Target, an OsmC family protein from Bacillus glycinifermentans: MKTNVKIVWNNGVKGDGSLKTEFLNTKIAIPAEFGGSGDGSSPKEILVASATACYTSVLVSMIESRGLPVVDVAVDSEGLSSDDEFKIIHRPRIVLSEKATEKQTQSANRIFAAADRGCTVGNLLKKADVKIEVRGEIFTK

Starting design, a 64-residue minibinder: NEERYREAKEEFIDEFGGDLTDEEYDDVMFAFDAVWMRKQGMPVDVEEIFDEELEEIYEEIEEI

Co-folded model of the target and the binder:
């Protein structure tokens, strides 16, 4: 599988770019703290978005693999920078239908860790010493 | 195929699930997930997981 990314950039450090792929189209800019306009997505924002999309894709697939009766899935993630550390926190939320068995409910929390284990983007980031936490929540409707 | 996969998973859990530590159980369930995802064409990272026993189990599941 081949992924192509094209950027067209205008007006130097204070300017912005158009980032395009087959399905992605977004404005990018250099963050204001680095002398840019701040009026577009930063590389760190895109990196966290990529990790979140991968984690969510794996989570949804494993939900299906395990036959969990899920009616809603959402993932909120954040990237946190400090002096020598970059950290990503994924906060997945799944809503089980009222038909979920007690066994399914009790075991559902383990799926959040399984999705992190199978996340190719997340595991690549871990090799670069990025810290990844998962703080999942399960609700019943 | 999907029906076979589910039957194999249920049989494994019924026969061996009580004999496994929590970690061994999670490893086996991950192997089932990984095979299922690969048959759907979904990328999944399996690089860090396999000792000899789990690799054999993964290959047996894959043949389903």
């Amino acid at each position: 599988m081949k992924t192509n990314v094209k950027i067209v950039w205008n007006n130097g450090v204070k300017g912005d770019g158009s980032l395009k792929t087959e399905f992605l189209n977004t404005k990018i800019a250099i963050p204001a703290e680095f002398g840019g306009s701040g009026d577009g997505s930063s590389p760190k924002e895109i990196l966290v978005a990529s990790a979140t999309a991968c984690y969510t894709s794996v989570l949804v697939s494993m939900i299906e693999s395990r036959g969990l009766p899920v009616v809603d899935v959402a993932v909120d993630s954040e990237g946190l920078s400090s002096d020598d550390e970059f950290k990503i926190i994924h906060r997945p939320r799944i809503v089980l239908s009222e038909k979920a068995t007690e066994k399914q409910t009790q075991s559902a929390n383990r799926i959040f860790a399984a999705a992190d284990r199978g996340c190719t983007v997340g595991n690549l980031l871990k090799k670069a010493d990025v810290k990844i936490e998962v703080r999942g929540e399960i609700f019943t409707k | 195929n999907e029906e076979r996969y589910r039957e194999a998973k249920e049989e494994f859990i019924d026969e061996f699930g009580g004999d496994l530590t929590d970690e061994e159980y999670d490893d086996v369930m991950f192997a089932f997930d990984a095979v299922w995802m690969r048959k759907q064409g979904m990328p999944v990272d399996v690089e860090e997981i396999f000792d000899e026993e789990l690799e054999e189990i993964y290959e047996e599941i894959e043949e389903i």

The site is largely helical. It comprises the target's stretch from V58 to G67, a basic surface bearing K103, R110 and R117, and the neighboring G118, T120 and N123. The binder meets it mainly with helix 2 and the following loop. All structures and binding outcomes here come from computation, and none is measured.

The first candidate carries Y5H and R6H, and is predicted to bind more strongly than the starting design. In helix 1, Y5 only grazes target S65 and R6 has no stable contact. H5 packs against S65 and hydrogen-bonds to its side chain and backbone, while H6 also bonds to that backbone. Compact polar rings seem to suit this end of the target helix, although their separate contributions are unknown. The pair becomes the running best.

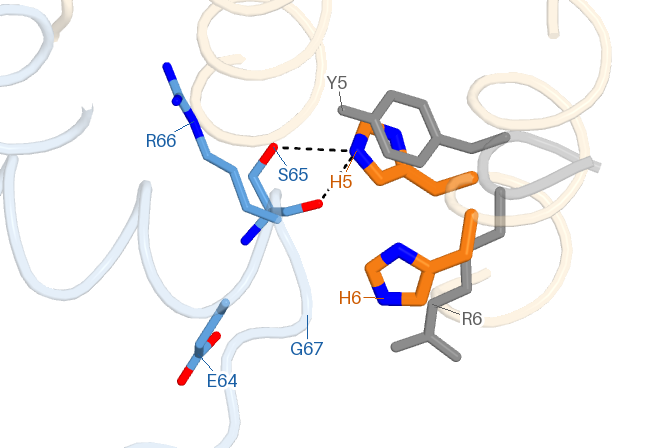
Y5H and R6H beside target E64, S65, R66 and G67, with old side chains in gray, new ones in orange and target residues in blue. The close-ups each come from a single predicted structure, whose polar contacts are dashed; only those that persist from model to model count as bonds in the text.

Carrying E2D, F30I and L54P, the modelled complex appears less stable than the running best. F30, in helix 2, lies against target M62, R117 and G118, whereas the smaller I30 only brushes R66 and A114. D2 sits near the like charge of target E64, and proline may disturb helix 3. Any of these could contribute, and the edits are dropped.

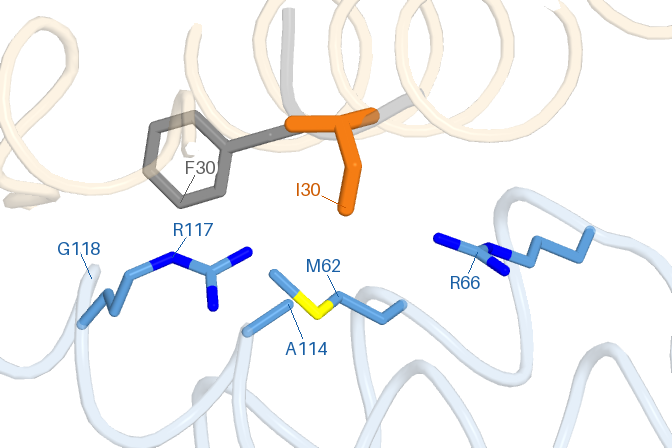
F30I among target M62, R66, A114, R117 and G118.

For D33S with I49K, the predicted effect is strongly unfavorable. No reliable bound structure emerges. D33, in helix 2, normally packs against target M62, S65 and R66, hydrogen-bonds to S65 and forms a salt bridge with R66. Serine gives up that charge, while K49 puts a positive charge in the loop near target R117. Both are plausible costs, and neither edit is kept.

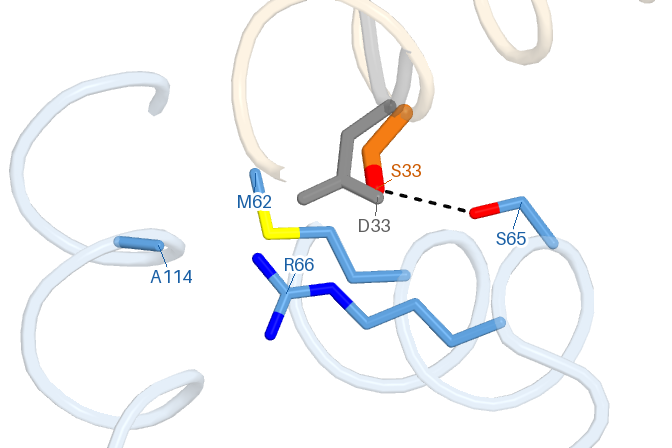
D33S with target M62, S65, R66 and A114.

When introduced together, D26Q, D27Q and I49Y are predicted to impair binding. The helix 2 aspartates form salt bridges, D26 with target R110 and D27 with target R117. Q26 retains only packing, and Q27 loses contact. Y49 rests against R117 more fully than isoleucine does, but this apparently cannot offset the lost charge pairing. The running best stands.

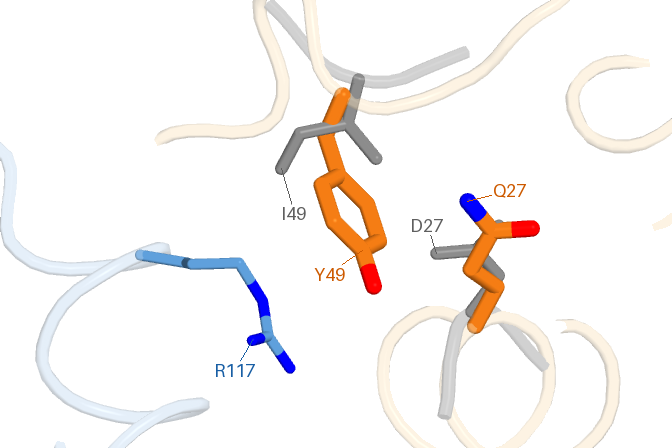
I49Y and D27Q around target R117.

Once E2D, H5R, D26S and F30Y are in the sequence, predicted affinity is much lower. The binder cannot be placed with confidence, so only the old contacts offer clues. The edits replace the histidine bonded to target S65, remove the acid paired with target R110, and add a hydroxyl to the ring against target M62. The responsible change is unresolved, and all are discarded.

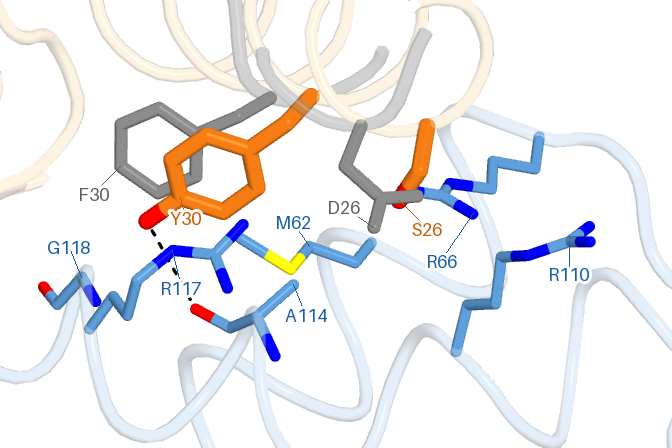
F30Y and D26S with target M62, R66, R110, A114, R117 and G118.

The E48S variant is built from the running best and is the stronger binder in the prediction. E48, in the loop, makes only marginal contact with target K127. S48 packs against target R117 and hydrogen-bonds to it through both side chain and backbone. The short side chain probably lets the loop settle against the arginine. This single edit is carried forward.

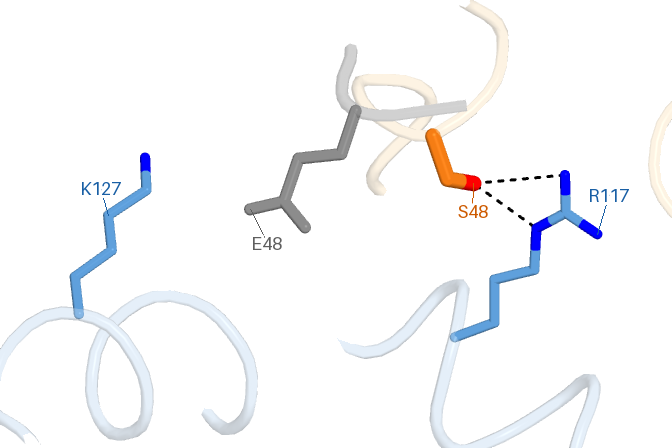
E48S with target R117 and K127.

The variant with D33N, V44E, D45E and L54M is expected to bind far more weakly than the running best. It yields no trustworthy complex. N33 lacks the charge that pairs with target R66. In the loop, V44 and D45 normally fit against target G118, with D45 bonding to that backbone and to target N123, and longer glutamates may crowd this close approach. The causes are not separated, and the set is dropped.

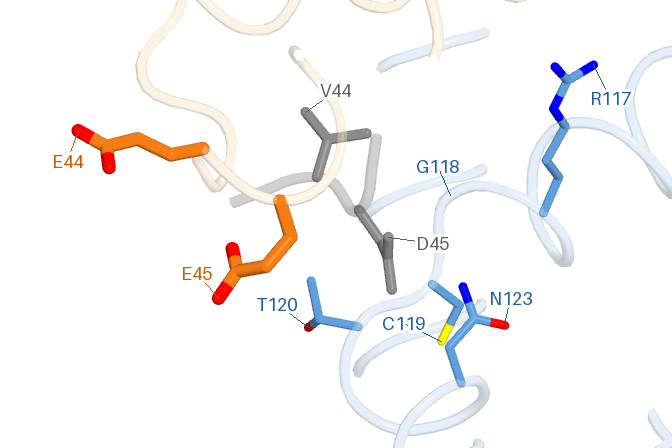
D45E and V44E, overlaid on the earlier design's pose, with target R117, G118, C119, T120 and N123.

Carrying E10A, M29E and W36F, the computed complex appears about as stable as the running best. In helix 2, E29 preserves methionine's packing on target R66, adds a salt bridge to it and hydrogen-bonds to target S107. F36 covers target E64 and S65 as tryptophan does, and position 10 stays off the interface. However, binder K9 loses its hydrogen bonds to the backbone of target S65 and R66, which may cancel the gains. The edits are not adopted.

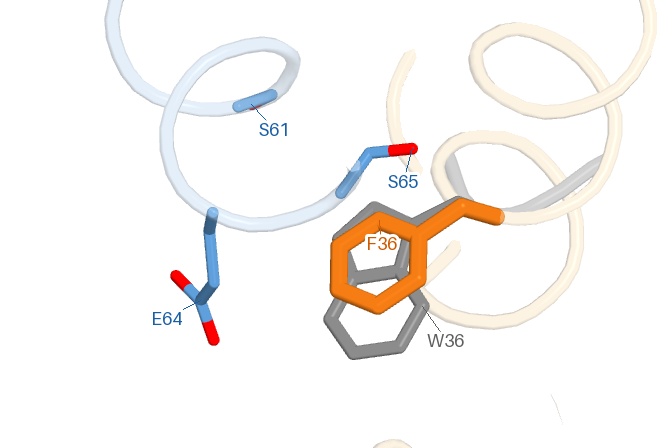
W36F beside target S61, E64 and S65.

For D26E, D27E, D33V and E47R together, the computed effect is strongly unfavorable. No dependable binding mode is found. Positions 26 and 27 keep their charge but grow longer, V33 can form neither the salt bridge to target R66 nor the hydrogen bond to S65, and R47 reverses the charge facing target K127. The set is discarded. Serine, asparagine and valine at position 33 all accompany large losses, which suggests that aspartate matters, though each comes with other edits.

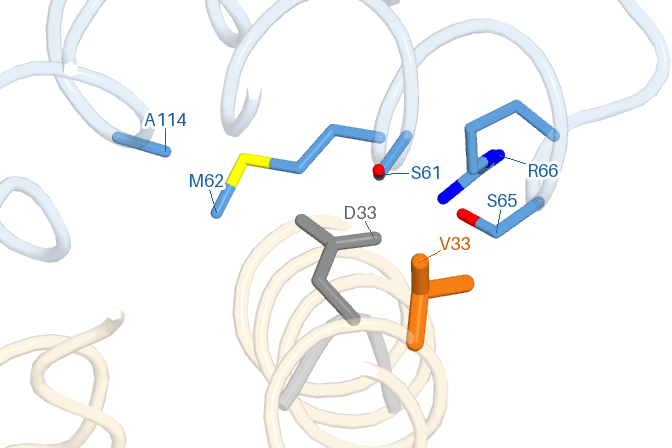
D33V with target S61, M62, S65, R66 and A114.

When introduced alone, W36F has essentially no effect on predicted binding. Either ring packs against target E64 and S65, so tryptophan's extra bulk and ring nitrogen seem dispensable. The running best keeps W36.

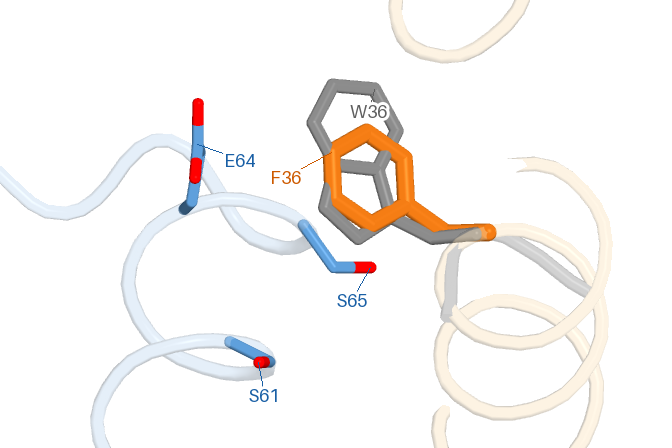
W36F against target S61, E64 and S65.

Once E10A and M29E are in the sequence without W36F, expected affinity is lower. E29 forms salt bridges with target R66 and R110, but lacks the hydrogen bond to target S107 here, and binder K9 again loses its bonds to the target backbone. A10 makes no contact. Added salt bridges thus do not guarantee a better prediction, and the pair is dropped.

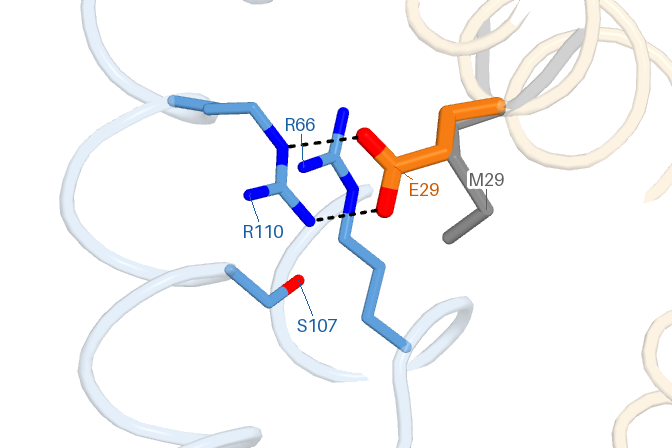
M29E with target R66, S107 and R110.

The E47Y variant, built from the running best, is predicted to be the weaker binder. The loop's E47 forms a salt bridge with target K127, whereas tyrosine finds no lasting partner. Exchanging a charge pair for a bulky, unengaged ring may account for the decline. The edit is not kept.

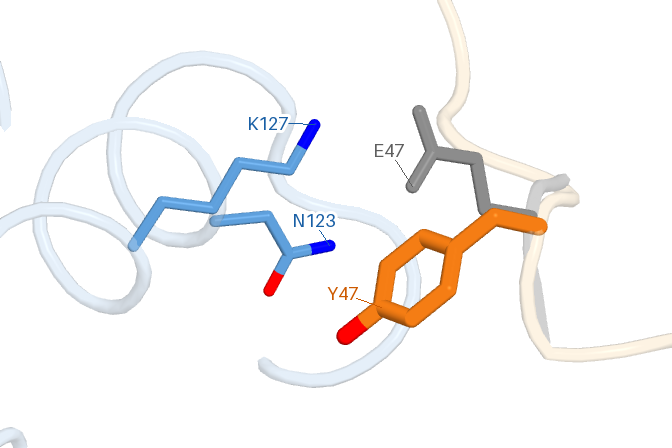
E47Y near target N123 and K127.

The variant with K9R, I13F and M29E is predicted to bind more strongly than the running best. E29 now combines salt bridges to target R66 and R110 with the hydrogen bond to S107. R9 trades lysine's backbone hydrogen bonds for packing against target R66, despite their like charges, and F13 has no stable contact. Binder H6 also reaches the backbone of target E64 and packs against G67. The value of E29 appears to depend on its neighbors, and all three edits are carried forward.

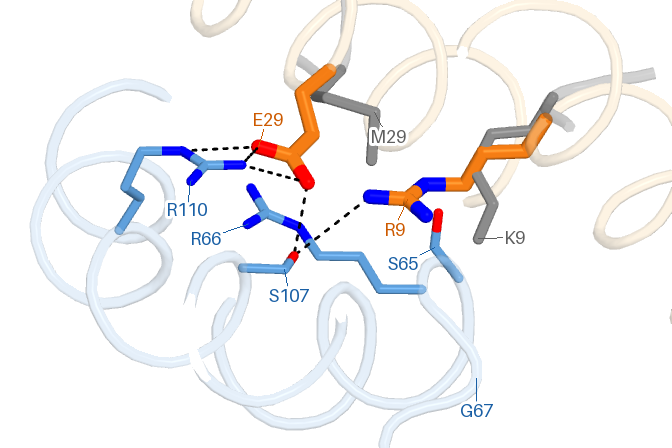
K9R and M29E with target S65, R66, G67, S107 and R110.

Carrying E29D, W36N, D45T and L54M, the modelled complex appears far less stable than the running best. D29 keeps the salt bridges but no longer reaches target S107. N36 touches target S65 without covering E64, and T45 retains its hydrogen bonds but loses packing on target T120. M54 is out of contact, and binder H5, H6 and D33 each lose some packing. These modest losses may add up to the large decline, and the set is discarded.

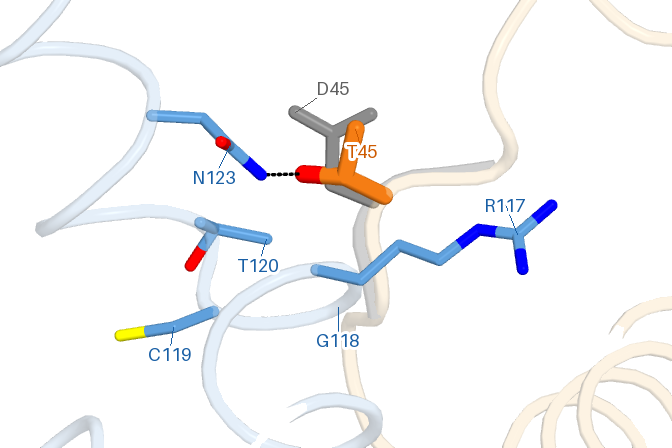
D45T with target R117, G118, C119, T120 and N123.

For L20F, W36F, M42I and E47S together, the predicted effect is favorable. The contacts do not explain why. F20 stays away from the target, I42 only skims target S61, and F36 repeats tryptophan's packing. S47 gives up the salt bridge to target K127, so that pairing is not essential, and its loss may not fully explain the E47Y result. All four edits join the running best.

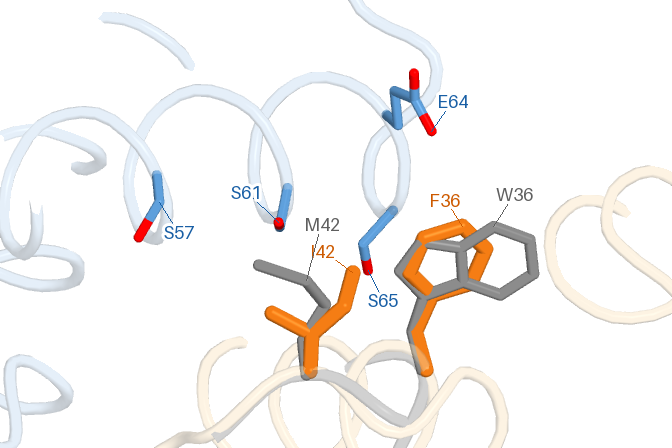
W36F and M42I with target S57, S61, E64 and S65.

When introduced together, V28A, F50K and I64L leave predicted binding about the same. None of these binder positions engages the target before or after editing, which is consistent with the outcome. The edits are not adopted.

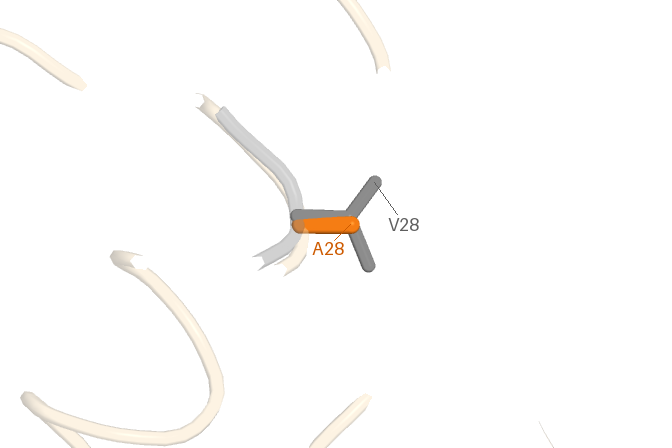
V28A, with no target residue close enough to be drawn.

The overall best design carries Y5H, R6H, K9R, I13F, L20F, M29E, W36F, M42I, E47S and E48S. Its interface is modelled with confidence, and its predicted binding is far better than that of the starting design.

Final sequence: NEERHHEAREEFFDEFGGDFTDEEYDDVEFAFDAVFMRKQGIPVDVSSIFDEELEEIYEEIEEI

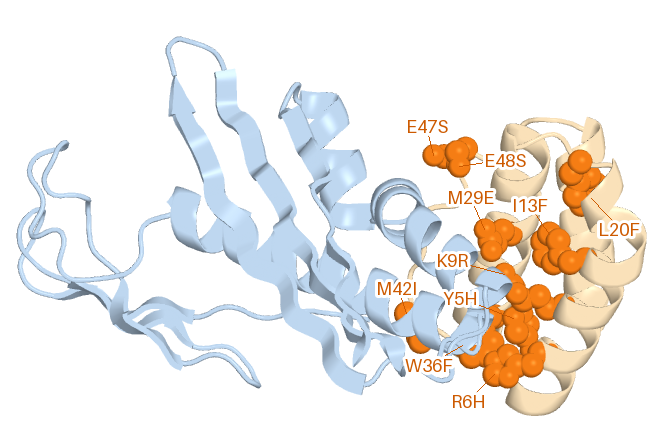
The whole final complex, with the target in pale blue, the binder in pale orange and side chains that differ from the start as orange spheres.

For this target, the predictions favor an acidic helix 2 facing the arginines: binder D26 toward R110, D27 toward R117, D33 toward R66 and S65, and, with suitable neighbors, E29 toward R66, R110 and S107. Nonpolar packing accompanies these charges, with binder F30 and M37 against target M62 and either aromatic ring at position 36 over target E64 and S65. Histidines at binder positions 5 and 6 suit the exposed backbone around target S65. In the loop, the favored designs keep V44 and D45 close to target G118 and place a small, hydrogen-bonding serine at position 48 against target R117.

The predictions argue against neutralizing the helix 2 aspartates, replacing F30, shrinking position 36 to a small polar residue, lengthening positions 44 and 45, or putting tyrosine at position 47. Only the last of these is tested alone, so the others remain inferences from combined edits.